Mutating a nanobody against a bacterial cupin domain-containing protein

The target is a cupin domain-containing protein from bacteria, possibly just one domain of it.

Target sequence: MTSAYMQYPTGLDFCPLLEGLERDHCQCPHWGYVIEGSIRVNYEDGTEEVVGAGEIYYWPSGHTVFVEEAVKMVEFSPHDQMSQVLAHVVGKL

Starting nanobody, numbered sequentially rather than by an antibody scheme: QVQLVESGGGLVQAGGSLRLSCAASGSDFDFFAAGWYRQAPGKQRELVAAIFSDGFDRYADSVKGRFTLSRDNAKNTVYLQMNSLKPEDTAVYYCNVFPGDSYWGQGTQVTVSS

The two are predicted to dock like this:
């Protein structure tokens, strides 16, 4: 497991950054806590949720995210899966 | 907002070396990943190398063993050491960070003559 403190700006959209991964979604599960802001998660089945400040979340395999309001958050993920996703995201910049 | 400035490019003979610098200025150089990219005329920009906040790094297959990333947090600077340069490495080199503002700088030209 790895942990990260993350700050994402308003409007950051992971959909184009995740293209090319399995089914064009992040397959790395995430557990975390949103300190500030809000983030919308979309799942492969078309459902979505919005996680706001003070809320704990679990995002299973098969998700994309969009930052609705600039977030500060702490997130926990399997190290090897997270590293692979991040390398892919950086390559899509 | 972070402003990134690439420098260190130039003209060099094949087999030579260059060291590129990516200096950050502005309010915060707090990123999860930093990367070097290059774009040759008529081609899409490609990732050359990336370094992550946990110290993990990745390199394109075409540069493995020849290029090395490093980071100097005290100077808010990421470096790309390029050794054993080939004409195929000729391109404009850019740096970027993730998460970032999705803006690219002017880059720094690297030209490798045969």

All structures and binding effects here were predicted by computation, and none should be taken as an experimental result.

The first design mutated the nanobody's phenylalanine 98 to leucine, which was predicted to be detrimental to binding. In CDR3, Phe98 had rested against the target's Leu12, Phe14, Leu17, Val89 and Leu93, whereas the mutant could not be placed reliably. Leucine is hydrophobic too, but was probably too small to span that patch.

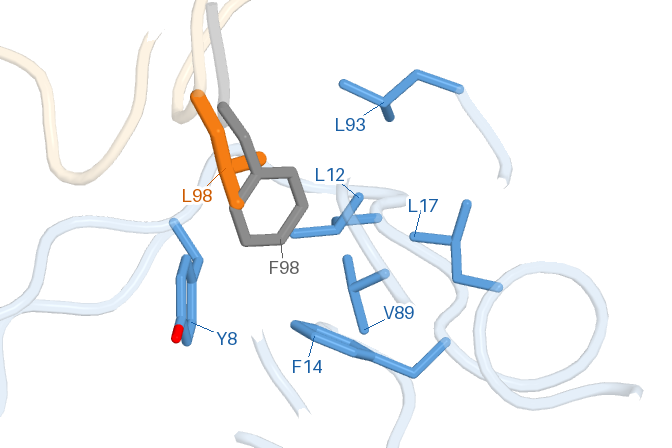
Phenylalanine 98 to leucine laid onto the parent's pose near target Phe14, Leu17 and Leu93, with the old side chain gray, the new one orange and target residues blue. These views use one predicted model apiece and draw its polar contacts as dashes; the description keeps to bonds found in a majority of the models.

After mutating serine 102 to lysine, the predicted affinity was about the same. Neither side chain made a lasting contact from this CDR3 position, so the added charge apparently had nothing to act on.

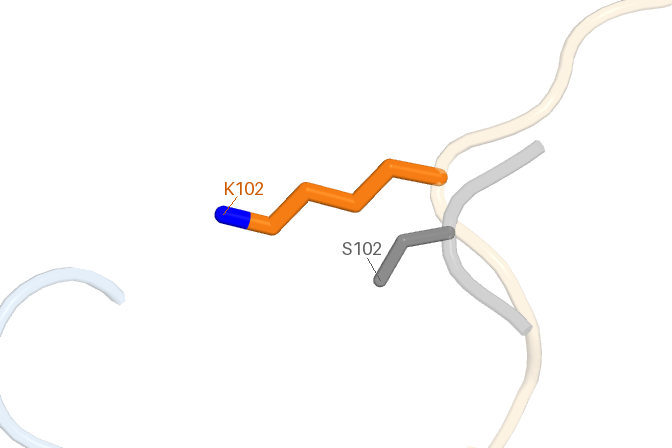
Serine 102 to lysine, with no target residue close enough to draw.

Against the parent sequence, still the starting nanobody, phenylalanine 98 to aspartate lost on predicted affinity. The ring's hydrophobic contacts gave way to an uncertain binding mode. Burying a carboxylate among leucines and a phenylalanine would mean shedding its water with little in return.

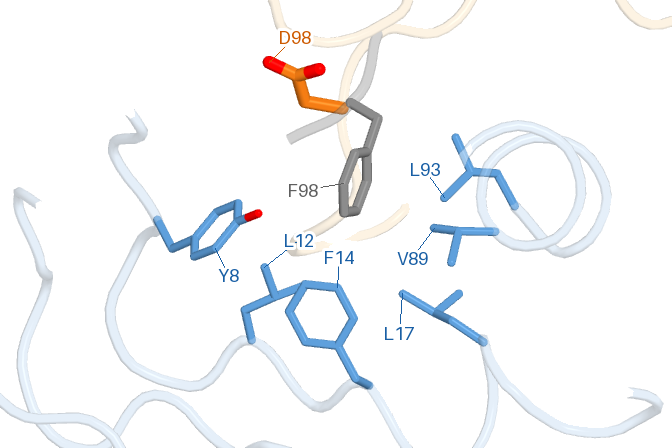
Phenylalanine 98 to aspartate laid onto the parent's pose, near target Leu12, Phe14, Leu17 and Leu93.

The outcome of phenylalanine 98 to tryptophan together with proline 99 to histidine was a predicted loss of binding. Beside Phe98 and its patch, Pro99 had lain against the target's Tyr8 and Pro9. The double mutant gave no dependable pose, and neither mutation could be blamed individually.

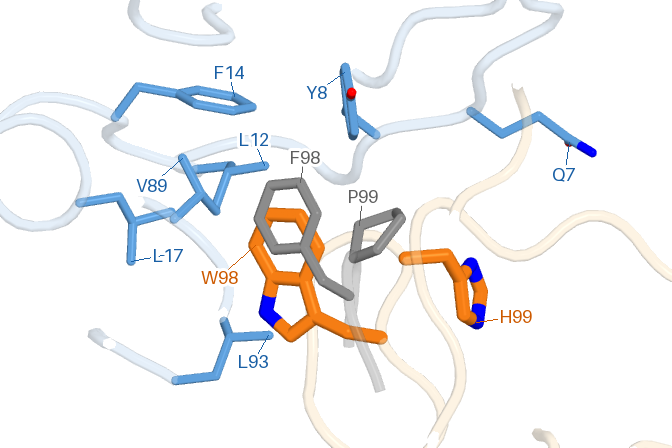
Phenylalanine 98 to tryptophan and proline 99 to histidine, near target Tyr8, Leu12, Phe14 and Leu93.

Aspartate 54 to phenylalanine plus arginine 58 to leucine, both in CDR2, seemed to help binding in the model. Asp54 had made no consistent contact, while Phe54 reached the target's Thr2, Ala4 and Leu86. Leu58 touched target Ala87, as the arginine had. Replacing two charges with nonpolar groups plausibly suited this largely hydrophobic surface, though their shares could not be separated. This became the parent sequence.

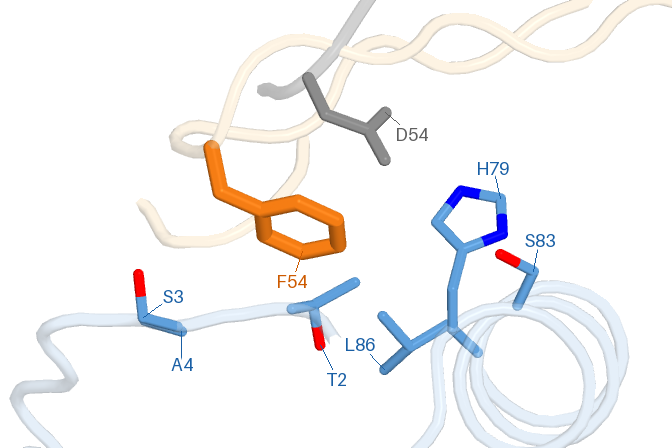
Aspartate 54 to phenylalanine, near target Thr2, Ala4 and Leu86.

For phenylalanine 98 to tyrosine, the predicted change in binding was a decrease. Tyr98 kept the target's Leu12, Leu17 and Leu93 and hydrogen bonded to the backbone of Asp13, but lost Phe14 and Val89. The nanobody's Phe32 also let go of target Met6 and Leu86, while CDR2 gained some contacts. Satisfying the hydroxyl may have drawn the ring out of its best position.

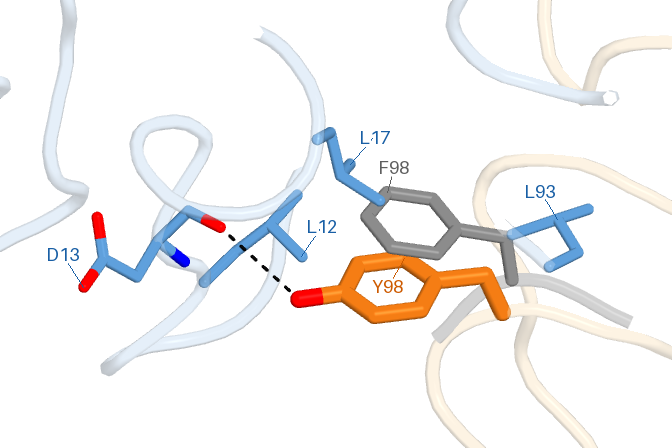
Phenylalanine 98 to tyrosine, with the old binder laid onto the new pose, near target Leu12, Asp13, Leu17 and Leu93.

As far as predicted binding went, serine 102 to lysine was neutral on the new parent sequence too. Once again, neither residue engaged the target steadily.

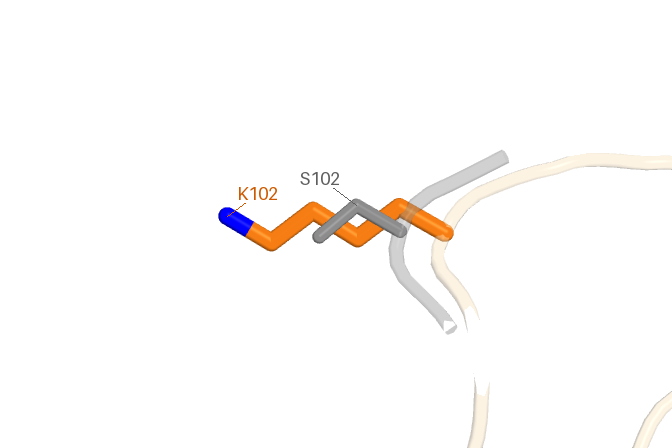
Serine 102 to lysine, with no target residue within drawing range.

After phenylalanine 56 to valine and phenylalanine 98 to methionine, the predicted affinity was far lower. Phe56, in CDR2, had leaned on the target's Ser83, and Phe98 had covered its hydrophobic patch. With both rings gone, no convincing complex emerged. Shorter or more flexible replacements may have left too little fitted surface, but the individual costs were unknown.

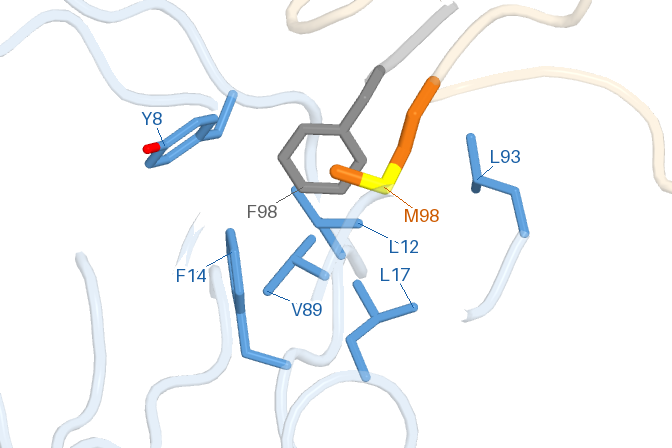
Phenylalanine 98 to methionine, near target Leu12, Phe14, Leu17 and Val89.

Against the parent sequence, proline 99 to histidine roughly tied on predicted affinity. His99 kept the target's Pro9 but lost Tyr8. Elsewhere, CDR2 picked up target Met6, His79 and Leu86, while other contacts lapsed, including that of Phe98 with target Phe14. These changes may have cancelled out, and the proline appeared dispensable.

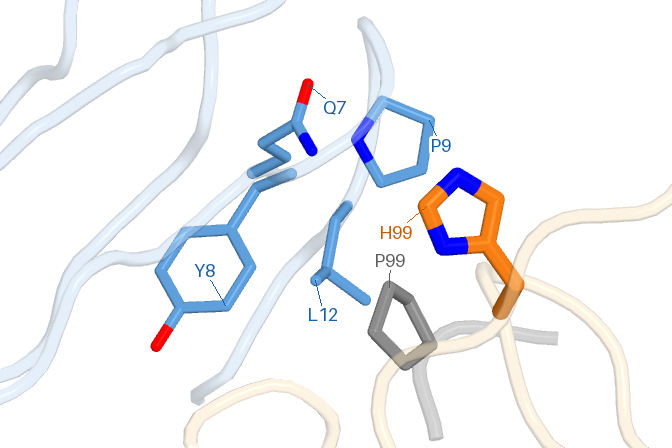
Proline 99 to histidine, near target Tyr8 and Pro9.

The outcome of phenylalanine 98 to histidine with proline 99 to glycine was weaker predicted binding. His98 retained only the target's Leu93 from the old patch, and Gly99 just grazed Pro9. The nanobody shifted, with its Phe32 moving from target Met6 and Leu86 to Phe14 and Val89. A smaller, more polar ring probably covered the patch poorly, although glycine could also have loosened the loop.

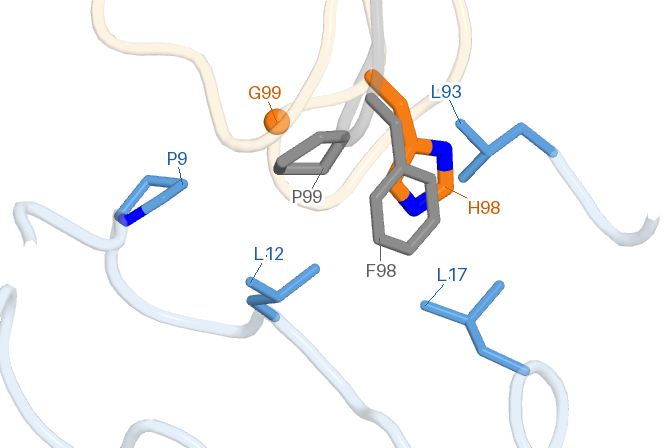
Phenylalanine 98 to histidine and proline 99 to glycine, with the old binder laid onto the new pose, near target Pro9, Leu12, Leu17 and Leu93.

Phenylalanine 52 to histidine combined with valine 97 to serine seemed to hurt modelled binding badly. Phe52, in CDR2, had sat on the target's helical Leu86 and Val90, while Val97, in CDR3, only brushed Leu93. The mutant had no trustworthy pose. Both mutations added polarity, and either poorer packing on the helix or a disturbed CDR3 base could have been responsible.

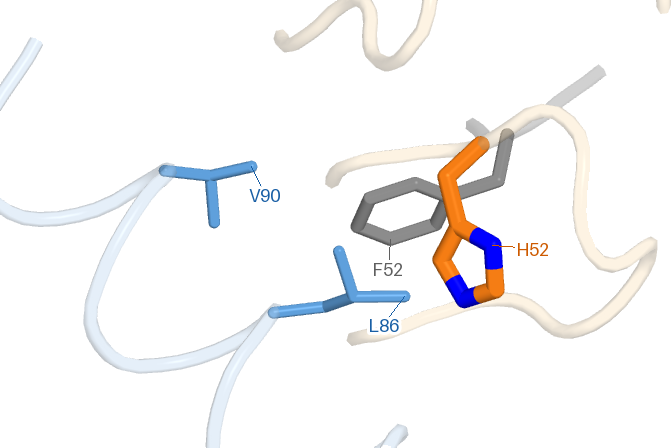
Phenylalanine 52 to histidine, near target Leu86 and Val90.

For alanine 50 to serine, the model registered essentially no change in binding. Both small side chains made only glancing contact with the target's Val90, so this CDR2 position seemed able to accommodate a hydroxyl.

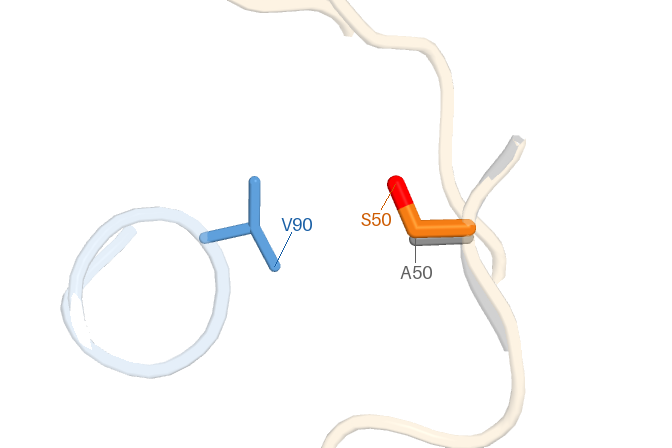
Alanine 50 to serine, near target Val90.

As far as binding went, phenylalanine 32 to methionine with alanine 50 to leucine was predicted to be severely detrimental. Phe32, in CDR1, had contacted the target's Met6 and Leu86, and Ala50 had skimmed Val90. The mutant could not be positioned with confidence. Since serine had fitted at 50, leucine may have been too bulky, but the mutation at 32 could also have mattered.

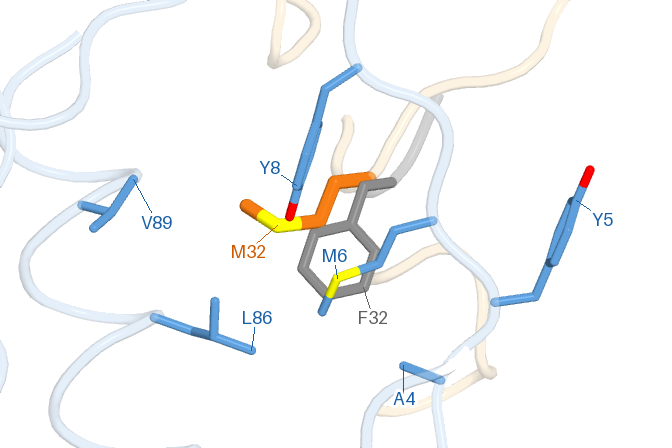
Phenylalanine 32 to methionine laid onto the parent's pose, near target Met6, Tyr8 and Leu86.

After aspartate 30 to alanine, the computed affinity was about the same. This CDR1 aspartate had hydrogen bonded to the target's Gln7, which alanine scarcely reached. Exposed hydrogen bonds often add little because water can substitute for them, and that may have applied here.

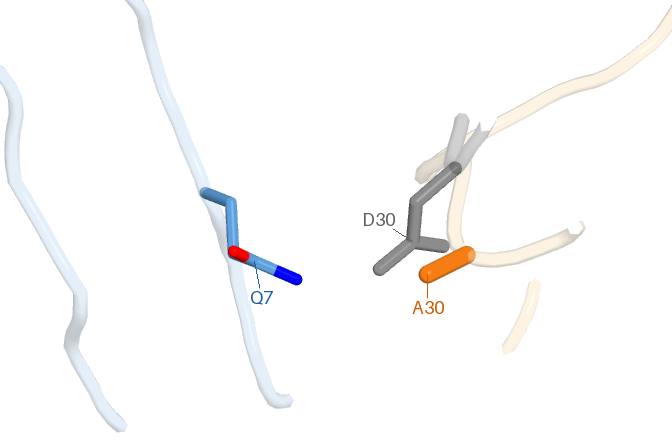
Aspartate 30 to alanine, near target Gln7.

Against the parent sequence, phenylalanine 52 to leucine lost on predicted affinity. Leu52 held the target's Leu86 but no longer reached Val90. The nanobody's Ala50 closed in on Val90 and Phe54 gained target Met6, but Phe32 and Phe98 both shed contacts. With histidine also part of a losing design, position 52 seemed to need a broad, nonpolar ring to bridge the two helical residues.

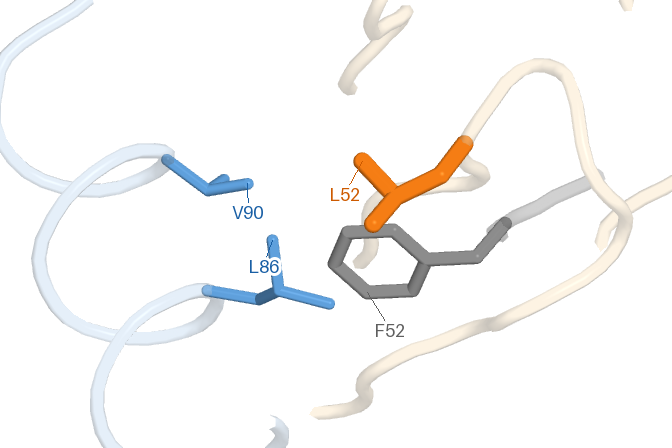
Phenylalanine 52 to leucine, near target Leu86 and Val90.

The outcome of proline 99 to valine was no real change in predicted binding. Val99 lost the target's Tyr8 and hardly met Pro9. The pose moved, with the nanobody's Phe32 trading target Met6 and Leu86 for Phe14, and Phe54 gaining Met6 and Met82. As with histidine, packing from position 99 itself appeared to count for little.

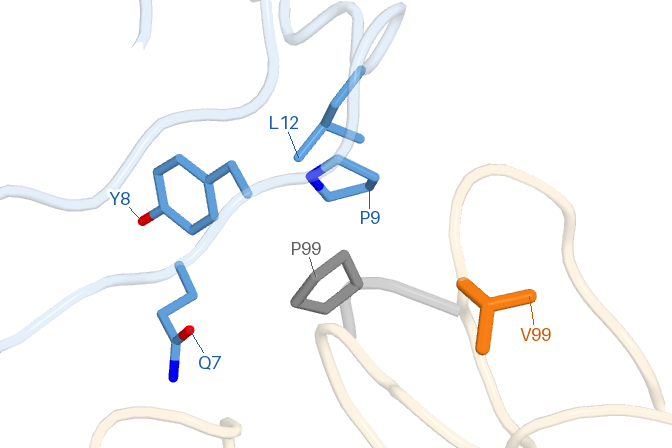
Proline 99 to valine, near target Tyr8 and Pro9.

Phenylalanine 32 to isoleucine together with phenylalanine 98 to tryptophan seemed to help predicted binding. Trp98 covered the same target residues as before: Leu12, Phe14, Leu17, Val89 and Leu93. Ile32 lay against target Tyr8 instead of Met6 and Leu86. The nanobody's Phe54 took over Met6 and Phe56 reached Thr2 and His79, while Pro99 eased off target Pro9. Tryptophan had earlier lost alongside Phe32 and His99, so the smaller isoleucine may have made room for it. Both mutations entered the parent sequence.

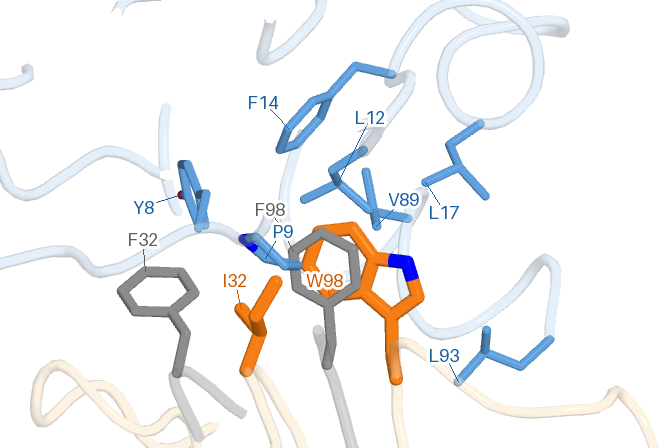
Phenylalanine 98 to tryptophan and phenylalanine 32 to isoleucine, near target Tyr8, Leu12, Phe14, Leu17 and Leu93.

For the reversion of isoleucine 32 to phenylalanine, the predicted change in binding was a decrease. Phe32 kept the target's Tyr8 and regained Met6, but Phe54 lost Met6 and Leu58 lost Ser83, among other rearrangements. Isoleucine was therefore the preferred partner for Trp98, perhaps because two large rings crowded each other. Whether tryptophan helped in its own right remained unresolved.

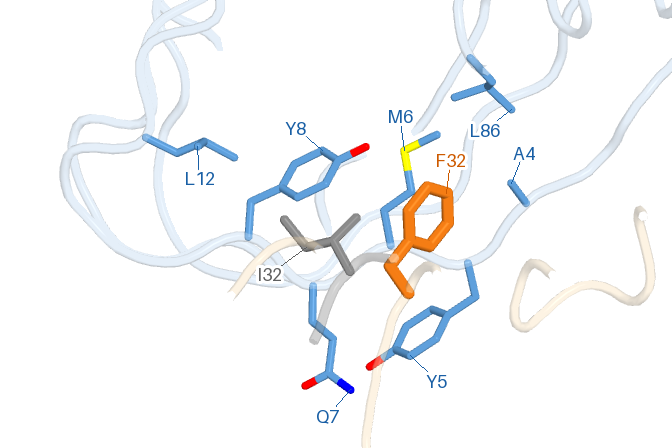
Isoleucine 32 to phenylalanine, near target Met6 and Tyr8.

As far as binding went, proline 99 to serine was predicted to be beneficial, and it was kept. Both residues only brushed the target's Pro9, and the nanobody's Tyr37 lost its contact with target Leu93. The contacts did not explain the improvement.

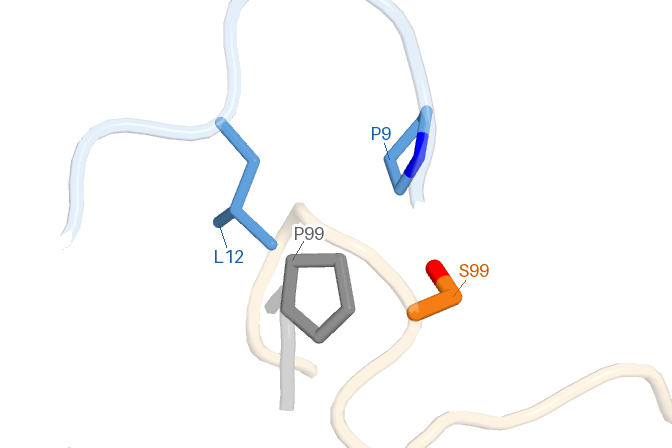
Proline 99 to serine, near target Pro9 and Leu12.

That design was the best overall, carrying Ile32, Phe54, Leu58, Trp98 and Ser99. It was predicted to bind far better than the starting nanobody, with a confidently modelled interface.

Its sequence: QVQLVESGGGLVQAGGSLRLSCAASGSDFDFIAAGWYRQAPGKQRELVAAIFSFGFDLYADSVKGRFTLSRDNAKNTVYLQMNSLKPEDTAVYYCNVWSGDSYWGQGTQVTVSS

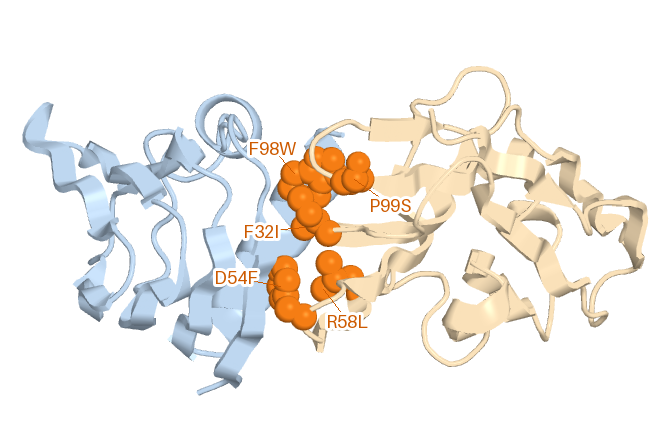
The whole final complex, with the target pale blue, the nanobody pale orange and side chains that differ from the start as orange spheres.

Overall, the predictions favored broad hydrophobic coverage of this target. Nanobody position 98 needed a large, mostly nonpolar ring over the target's Leu12, Phe14, Leu17, Val89 and Leu93, either phenylalanine or, with Ile32 beside target Tyr8, tryptophan. In CDR2, they favored Phe52 across target Leu86 and Val90, and the pair of Phe54, on Ala4, Met6, Tyr8 and Leu86, and Leu58, on Ser83, Leu86 and Ala87. Phe56 added contacts with target Thr2 and the helix from His79 to Leu86.

The framework contributed too, though it was never varied. Tyr37 hydrogen bonded to the backbone of target Val90 and, with Leu47, packed against that residue, while Trp104 met Leu93. Nanobody positions 30, 99 and 102 were tolerant, with serine preferred at 99 in the best design. The predictions argued against smaller, charged or hydroxyl-bearing side chains at 98, shrinking Phe52, keeping Phe32 alongside Trp98 and, less certainly, adding bulk at 50.